Student: Which surface does this nanobody cover on its target, a type 1 glutamine amidotransferase from Paenibacillus polymyxa?
Target: MEEKAFVKIAIEMKKKVLGICLGAQMISEVLGGSVFPNREKEIGWHGFHRTQEYHAWLAKIPDKFTSFAWHGDTFTLPDGAQHLIYSEACENQAFAYGEHVLGLQFHLESTSDCIQQMLANWSHELWNAPFTQTTSLIREGIDHCEQSKMLLWGILDQIALAA
Starting nanobody: DVQLQESGGGLVQAGGSLRLSCAASGSISRLFSVGWWRQAPGKEREFVARIIMGRLTTLADSVKGRFTISIDSAENTLALQMNRLKPEDTAVYYCFARKNQDYWGQGTQVTVSS

Computed backbone of the complex, before any changes:
């Protein structure tokens, strides 16, 4: 409740806002959207695709890339938002509101250590489902963390350059 | 609300071809996912092929190289071209779409004889 009020004020004041995972869901709700279970859990290394919508903060992001996902919920796009990224399992992976608000459902920020800790604590969530990778497949993809870091810095650099 | 109507099913000899078509009441370009599923007698409904955002195509391993899925934007239809049909492809084929919710057609029978 109070976090949402703070985010709403920051958006109204035209502050630069980036939300990741739960942060993106919160931004959607603040802007009049809703959060609800996705039809499939999406866990592990998955392909992500740009829409044809342009946004300056994503100028360095390729048309297709691999990133880490670990979510069971999704959100609607708020009215007036641009739809920026999707995956096979989940339509709404990234959106922008105006030029100063960006939400990302997936995890560019996850390190190898974070993922190993998540596997140690949450491997019971890895069951036979279409978009849920096994522990071994997640570990095999750990080298994707370096690309994810570079993509994240690419976004942050664009945010820093924006007025 | 999206209504889906399949056509093009029928009886064909093994090795033959059929083309299924699915007409949608709303614009296919506004849907997140469109595709085909099938259900053989006594079996669960299984995935055949889909197109995500009009761009990302996925086919089941059992049909790769034999089936092609496509959208005709001008006719607002989804098609499934089925080549080198096998008796194992015999099933009711359902058109499927997803946006805010899932939508299913009534199905069209495909029967492949030996």
């Amino acid at each position: 409740m109070e976090e949402k009020a703070f985010v709403k004020i920051a958006i109204e004041m035209k502050k630069k806002v980036l939300g990741i995972c739960l942060g993106a869901q919160m931004i959607s709700e603040v802007l009049g959207g809703s959060v609800f279970p996705n039809r499939e859990k999406e866990i592990g290394w998955h392909g992500f695709h740009r829409t044809q919508e342009y946004h300056a903060w994503l100028a360095k992001i390729p048309d297709k890339f691999t990133s880490f996902a670990w979510h069971g919920d999704t959100f609607t796009l708020p009215d007036g938002a641009q739809h920026l990224i999707y995956s096979e399992a989940c339509e709404n992976q990234a959106f922008a509101y105006g030029e100063h608000v960006l939400g990302l459902q997936f995890h560019l920020e996850s390190t190898s250590d974070c993922i190993q800790q998540m596997l140690a604590n949450w491997s019971h969530e890895l069951w036979n489902a279409p978009f849920t990778q096994t522990t071994s497949l997640i570990r095999e993809g750990i080298d994707h963390c370096e690309q994810s870091k570079m993509l994240l810095w690419g976004i942050l650099d664009q945010i820093a350059l924006a007025a | 609300d999206v209504q889906l109507q399949e056509s093009g099913g029928g009886l064909v000899q093994a090795g033959g071809s059929l083309r299924l078509s699915c007409a949608a009441s709303g614009s296919i370009s506004r849907l997140f996912s469109v595709g085909w599923w099938r259900q053989a007698p006594g079996k669960e409904r299984e995935f055949v092929a889909r197109i995500i955002m009009g761009r990302l195509t996925t086919l089941a391993d059992s049909v790769k190289g034999r089936f092609t899925i496509s959208i005709d934007s001008a006719e607002n239809t989804l098609a499934l071209q089925m080549n080198r049909l096998k008796p194992e492809d015999t099933a009711v084929y359902y058109c499927f779409a997803r946006k805010n919710q899932d939508y299913w057609g009534q199905g069209t029978q495909v029967t492949v004889s030996s």

Tutor: Numbering each chain sequentially, it covers the target's strand residues His49, Arg50, His83 and Tyr86, the Glu88 to Glu91 loop, and another loop around Arg39. All structures and binding outcomes here are computed, not measured.

Student: True or false: the Ile52Val mutant, altered in CDR2, binds less tightly than the starting design.

Tutor: False; it is predicted to bind more tightly and becomes the reference. Like isoleucine, valine rests against the target's Tyr86 and Glu88. Binder Phe32 now also reaches Ala89, and binder Leu56 reaches Glu88, so the smaller side chain may let its neighbours settle closer.

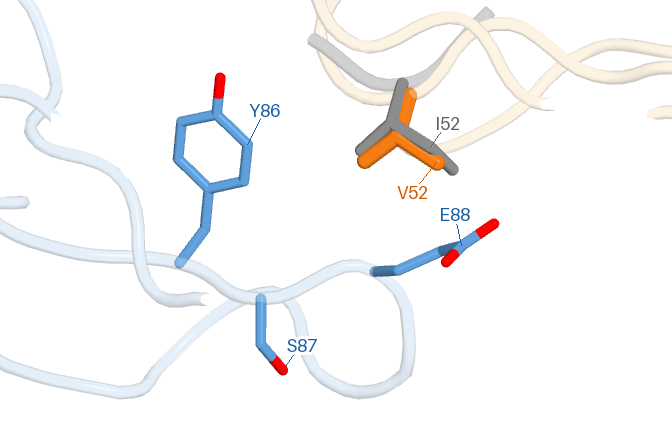
Ile52Val near target Tyr86 and Glu88, with the old side chain gray, the new one orange and target residues blue. Throughout, dashed lines are the polar contacts of just the one model drawn; the description keeps to bonds found in a majority of the models.

Student: Does binding rise after Phe32Thr, in CDR1?

Tutor: No, predicted binding falls sharply. Phenylalanine lies across the target's Ala89, Cys90 and Glu91, whereas the mutant has no reliable docking arrangement. Threonine is probably too small to cover that loop.

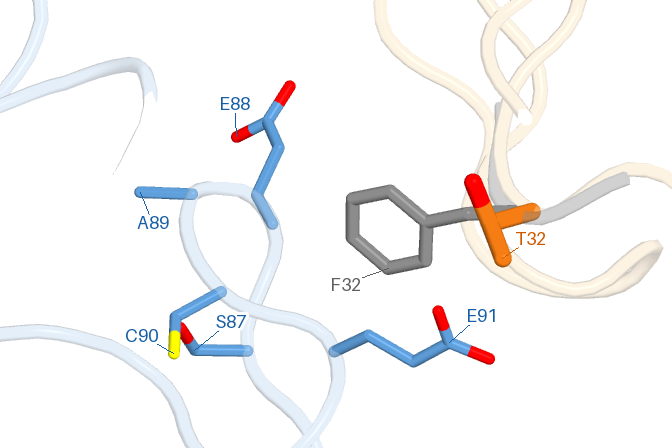
Phe32Thr superimposed on the earlier pose, near target Ala89, Cys90 and Glu91.

Student: Is the binder improved by Leu56Asn, in CDR2?

Tutor: It appears not; modelled binding worsens greatly. Leucine nestles against the target's His49 and Glu88. Asparagine is similar in size but polar, and leaves the complex uncertain, suggesting that nonpolar contact matters here.

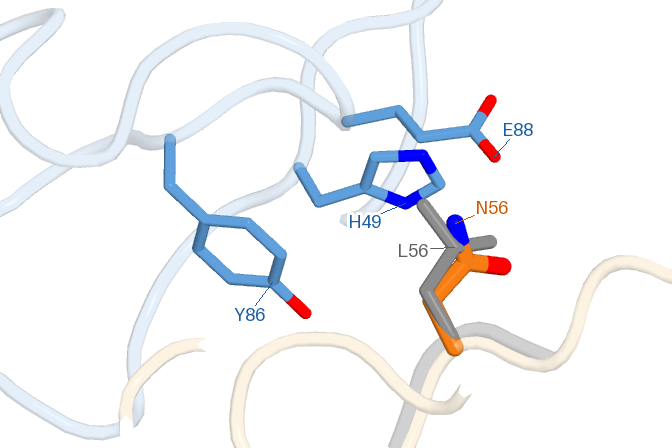
Leu56Asn superimposed on the earlier pose, near target His49, Tyr86 and Glu88.

Student: Does Arg98Lys, in CDR3, hold on as well as the reference?

Tutor: No, it is expected to hold on less well. Arginine lies against the target's Arg39, despite their like charges, and forms a salt bridge with Glu40. Lysine loses both contacts but keeps the likely repulsion. New contacts from binder Phe32 and Arg55 to target Tyr86 apparently cannot compensate.

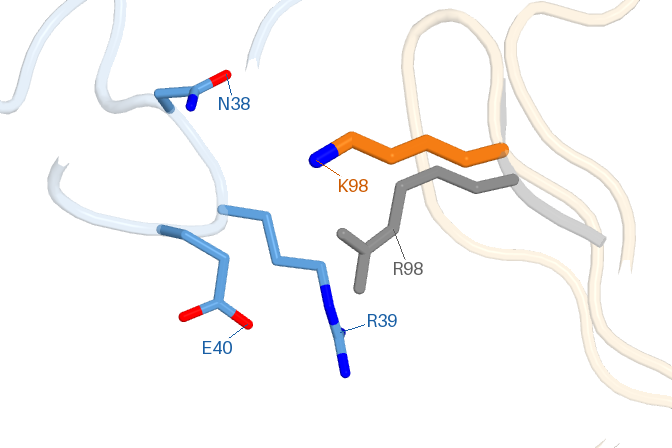
Arg98Lys near target Arg39 and Glu40.

Student: True or false: Thr58Lys, in CDR2, binds less tightly than the reference.

Tutor: True, far less tightly by prediction. Threonine touches the target's Glu88 and hydrogen-bonds to it. Lysine could in principle pair with that acid, but no convincing complex emerges. Its long chain may not fit where a short hydroxyl-bearing one does.

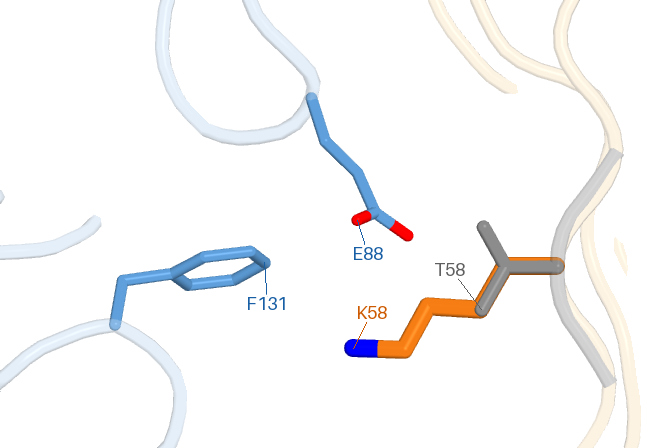
Thr58Lys superimposed on the earlier pose, near target Glu88 and Phe131.

Student: Does binding rise after Phe32Tyr?

Tutor: No, computed binding drops steeply. Tyrosine keeps the ring that covers the target's Ala89 to Glu91, yet the binder can no longer be placed with confidence. The added hydroxyl may crowd the loop or be buried without a partner.

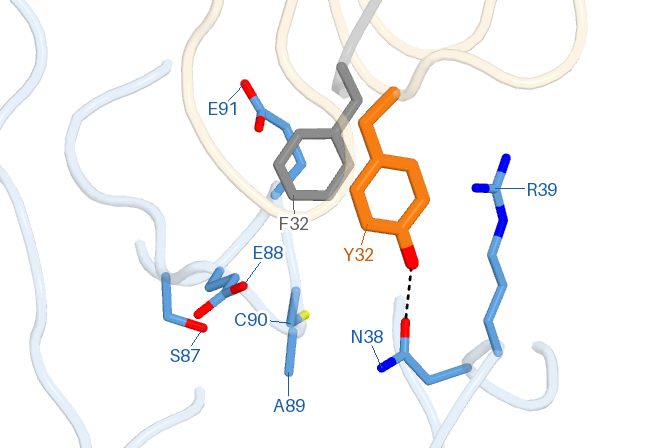
Phe32Tyr near target Arg39 and the stretch from Ser87 to Glu91.

Student: Is the binder improved by Val52Tyr?

Tutor: It appears not; predicted binding is much worse. Valine's fit against the target's Tyr86 and Glu88 gives way to an uncertain pose. A large ring probably overfills this space.

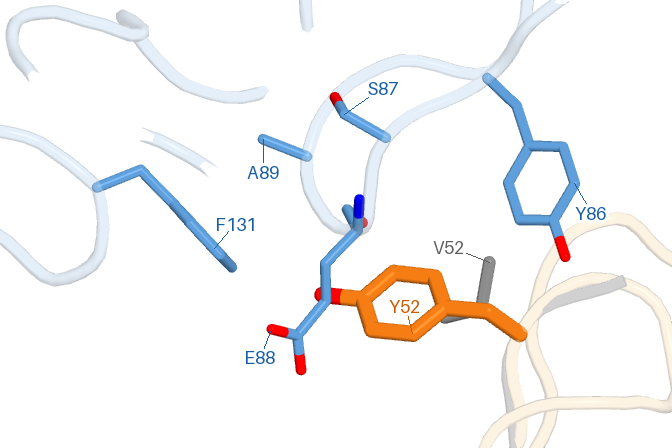
Val52Tyr superimposed on the earlier pose, near target Tyr86, Glu88 and Phe131.

Student: Does Arg50Val, in the binder's CDR2, hold on as well as before?

Tutor: No, its modelled hold is far weaker. The binder's arginine forms a salt bridge with the target's Glu88. Short, uncharged valine cannot supply that bridge, which may be why no dependable binding mode is found.

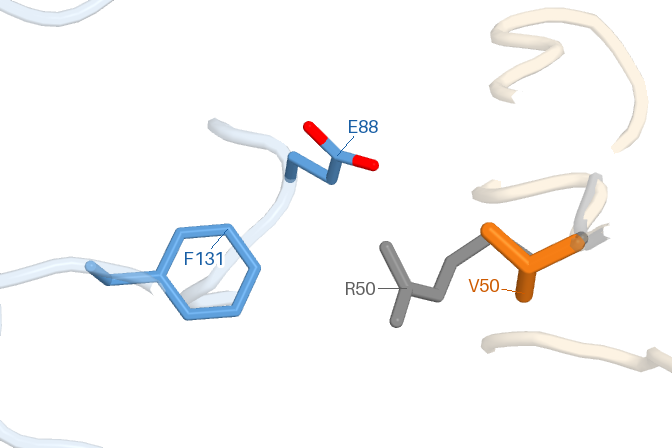
Arg50Val superimposed on the earlier pose, near target Glu88 and Phe131.

Student: True or false: Arg50Lys binds less tightly than the reference.

Tutor: True; the predicted loss is again large, and the pose doubtful. Lysine preserves the positive charge, so charge alone seems insufficient. The target's Glu88 may need arginine's reach and its flat guanidinium group, which can donate several hydrogen bonds.

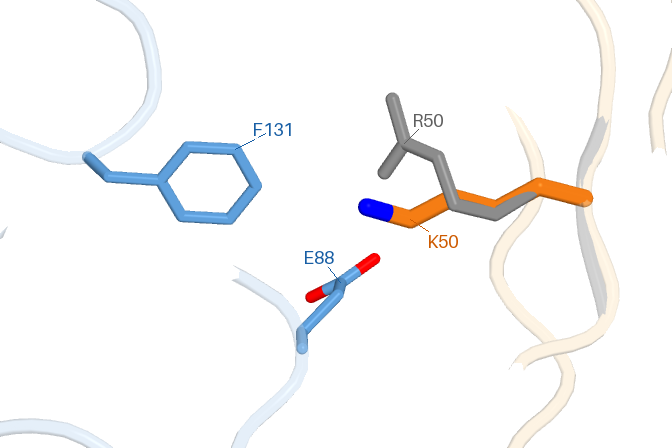
Arg50Lys superimposed on the earlier pose, near target Glu88 and Phe131.

Student: Does binding rise after Val52Leu?

Tutor: No, it falls in the prediction. Leucine keeps the target's Glu88 but loses Tyr86. Binder Phe32 picks up Tyr86 while letting go of Ala89 and Cys90, and binder Leu56 leaves Glu88. Leucine's longer, differently branched shape seems to disturb the surrounding fit.

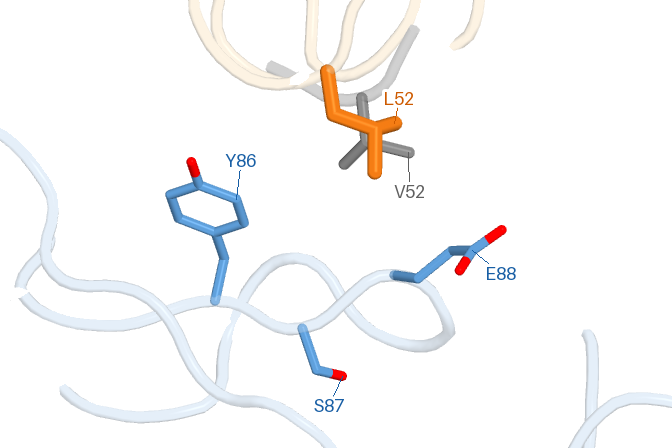
Val52Leu near target Tyr86, Ser87 and Glu88.

Student: Is the binder improved by Phe32Ile?

Tutor: It appears not; computed binding is far poorer. Isoleucine is hydrophobic too, but yields no trustworthy pose. Taken with threonine and tyrosine, this suggests that the target's Ala89 to Glu91 stretch suits a flat ring with no polar tip.

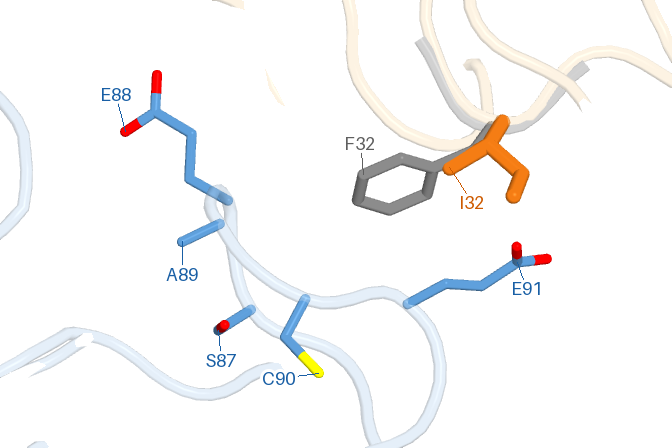
Phe32Ile superimposed on the earlier pose, near target Ala89, Cys90 and Glu91.

Student: Does Asn100Arg, in CDR3, hold on as well as the reference?

Tutor: Yes, and it is predicted to hold even better, so this mutant becomes the reference. Asparagine's backbone hydrogen bond to the target's Arg39 disappears, and arginine instead lies against the target's Phe36. A long, flat-ended cation can suit an aromatic ring, which may account for the gain.

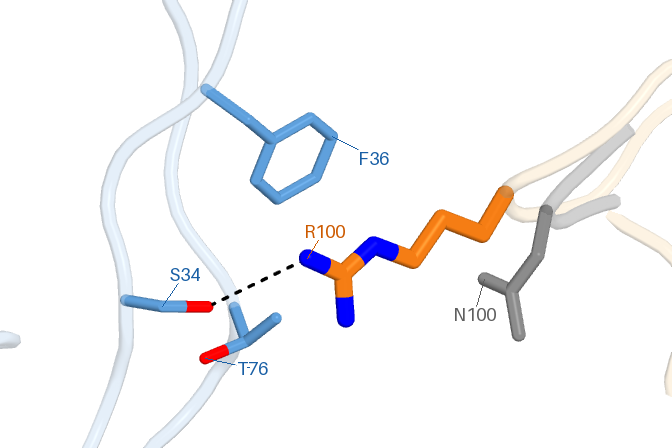
Asn100Arg near target Ser34, Phe36 and Thr76.

Student: True or false: Gly54Gln, in CDR2, binds less tightly than the reference.

Tutor: False; predicted binding is roughly equal. Neither residue makes lasting contact with the target, so the replacement seems to add little. The reference keeps glycine.

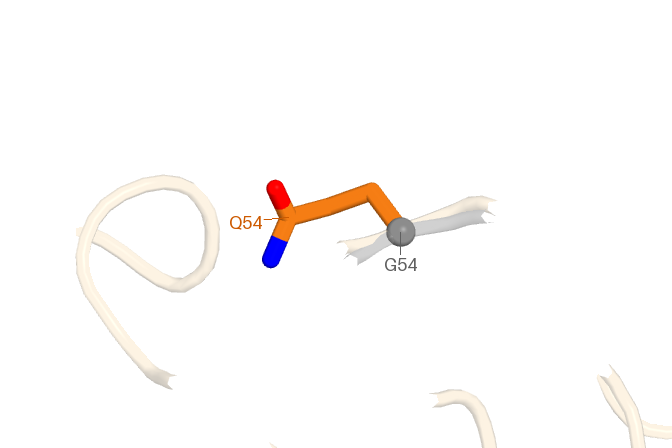
Gly54Gln, with no target residue close enough to be drawn.

Student: Does binding rise after Arg98Tyr?

Tutor: Yes, modelled binding rises, and the replacement joins the reference. Tyrosine gives up the salt bridge to the target's Glu40 but still lies against Arg39, now without a like charge. Binder Phe96 also meets Arg39. Together with the lysine result, this suggests that a broad, neutral face beside Arg39 is worth more than the bridge.

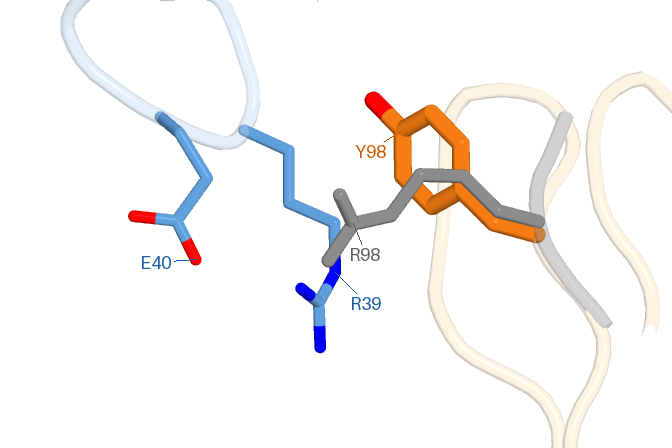
Arg98Tyr near target Arg39 and Glu40.

Student: Is the binder improved by Leu56Ser?

Tutor: It appears not; predicted binding worsens greatly. Serine forms a hydrogen bond to the target's Tyr86 but abandons leucine's contacts with His49 and Glu88. As with asparagine, a polar group seems a poor substitute for nonpolar bulk.

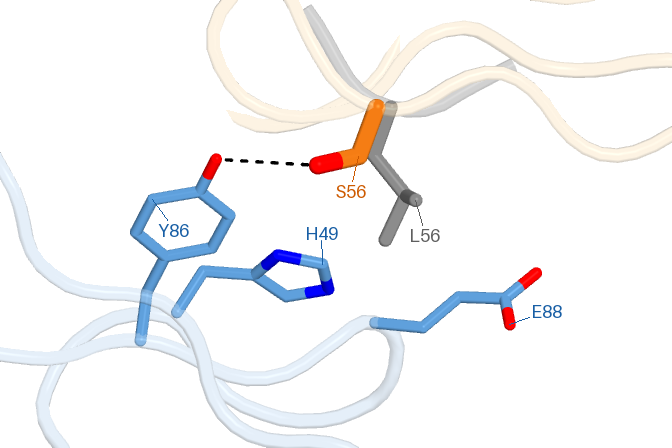
Leu56Ser near target His49, Tyr86 and Glu88.

Student: Which design comes out best overall?

Tutor: Ile52Val/Arg98Tyr/Asn100Arg, which has a confidently modelled interface and is predicted to bind far better than the starting nanobody.
Final sequence: DVQLQESGGGLVQAGGSLRLSCAASGSISRLFSVGWWRQAPGKEREFVARIVMGRLTTLADSVKGRFTISIDSAENTLALQMNRLKPEDTAVYYCFAYKRQDYWGQGTQVTVSS

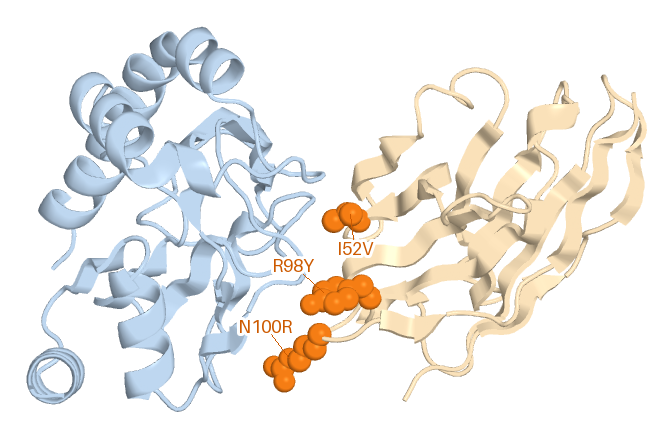
The final complex, with the target pale blue, the binder pale orange and side chains that differ from the start as orange spheres.

Student: So what does this target want from a binder?

Tutor: The predictions favor a close fit around the target's Glu88. On the binder, that means Arg50 for the salt bridge, Thr58 for the hydrogen bond, compact Val52 and nonpolar Leu56 alongside, and Phe32 across the adjoining loop.

Beside the target's Arg39, they favor aromatic Tyr98. They also favor Arg100, although its contact with target Phe36 is not evident in the final complex, leaving the reason uncertain. Binder Met53 against target His83 and Tyr86, and the salt bridges from binder Lys99 to Glu91 and Asp102 to Arg39, persist but are untested.

They argue against larger side chains at binder position 52, polar ones at 56, and lysine at 50, 58 or 98. Even close relatives of Phe32 and Arg50 fare badly, so shape appears to matter here as much as chemical class.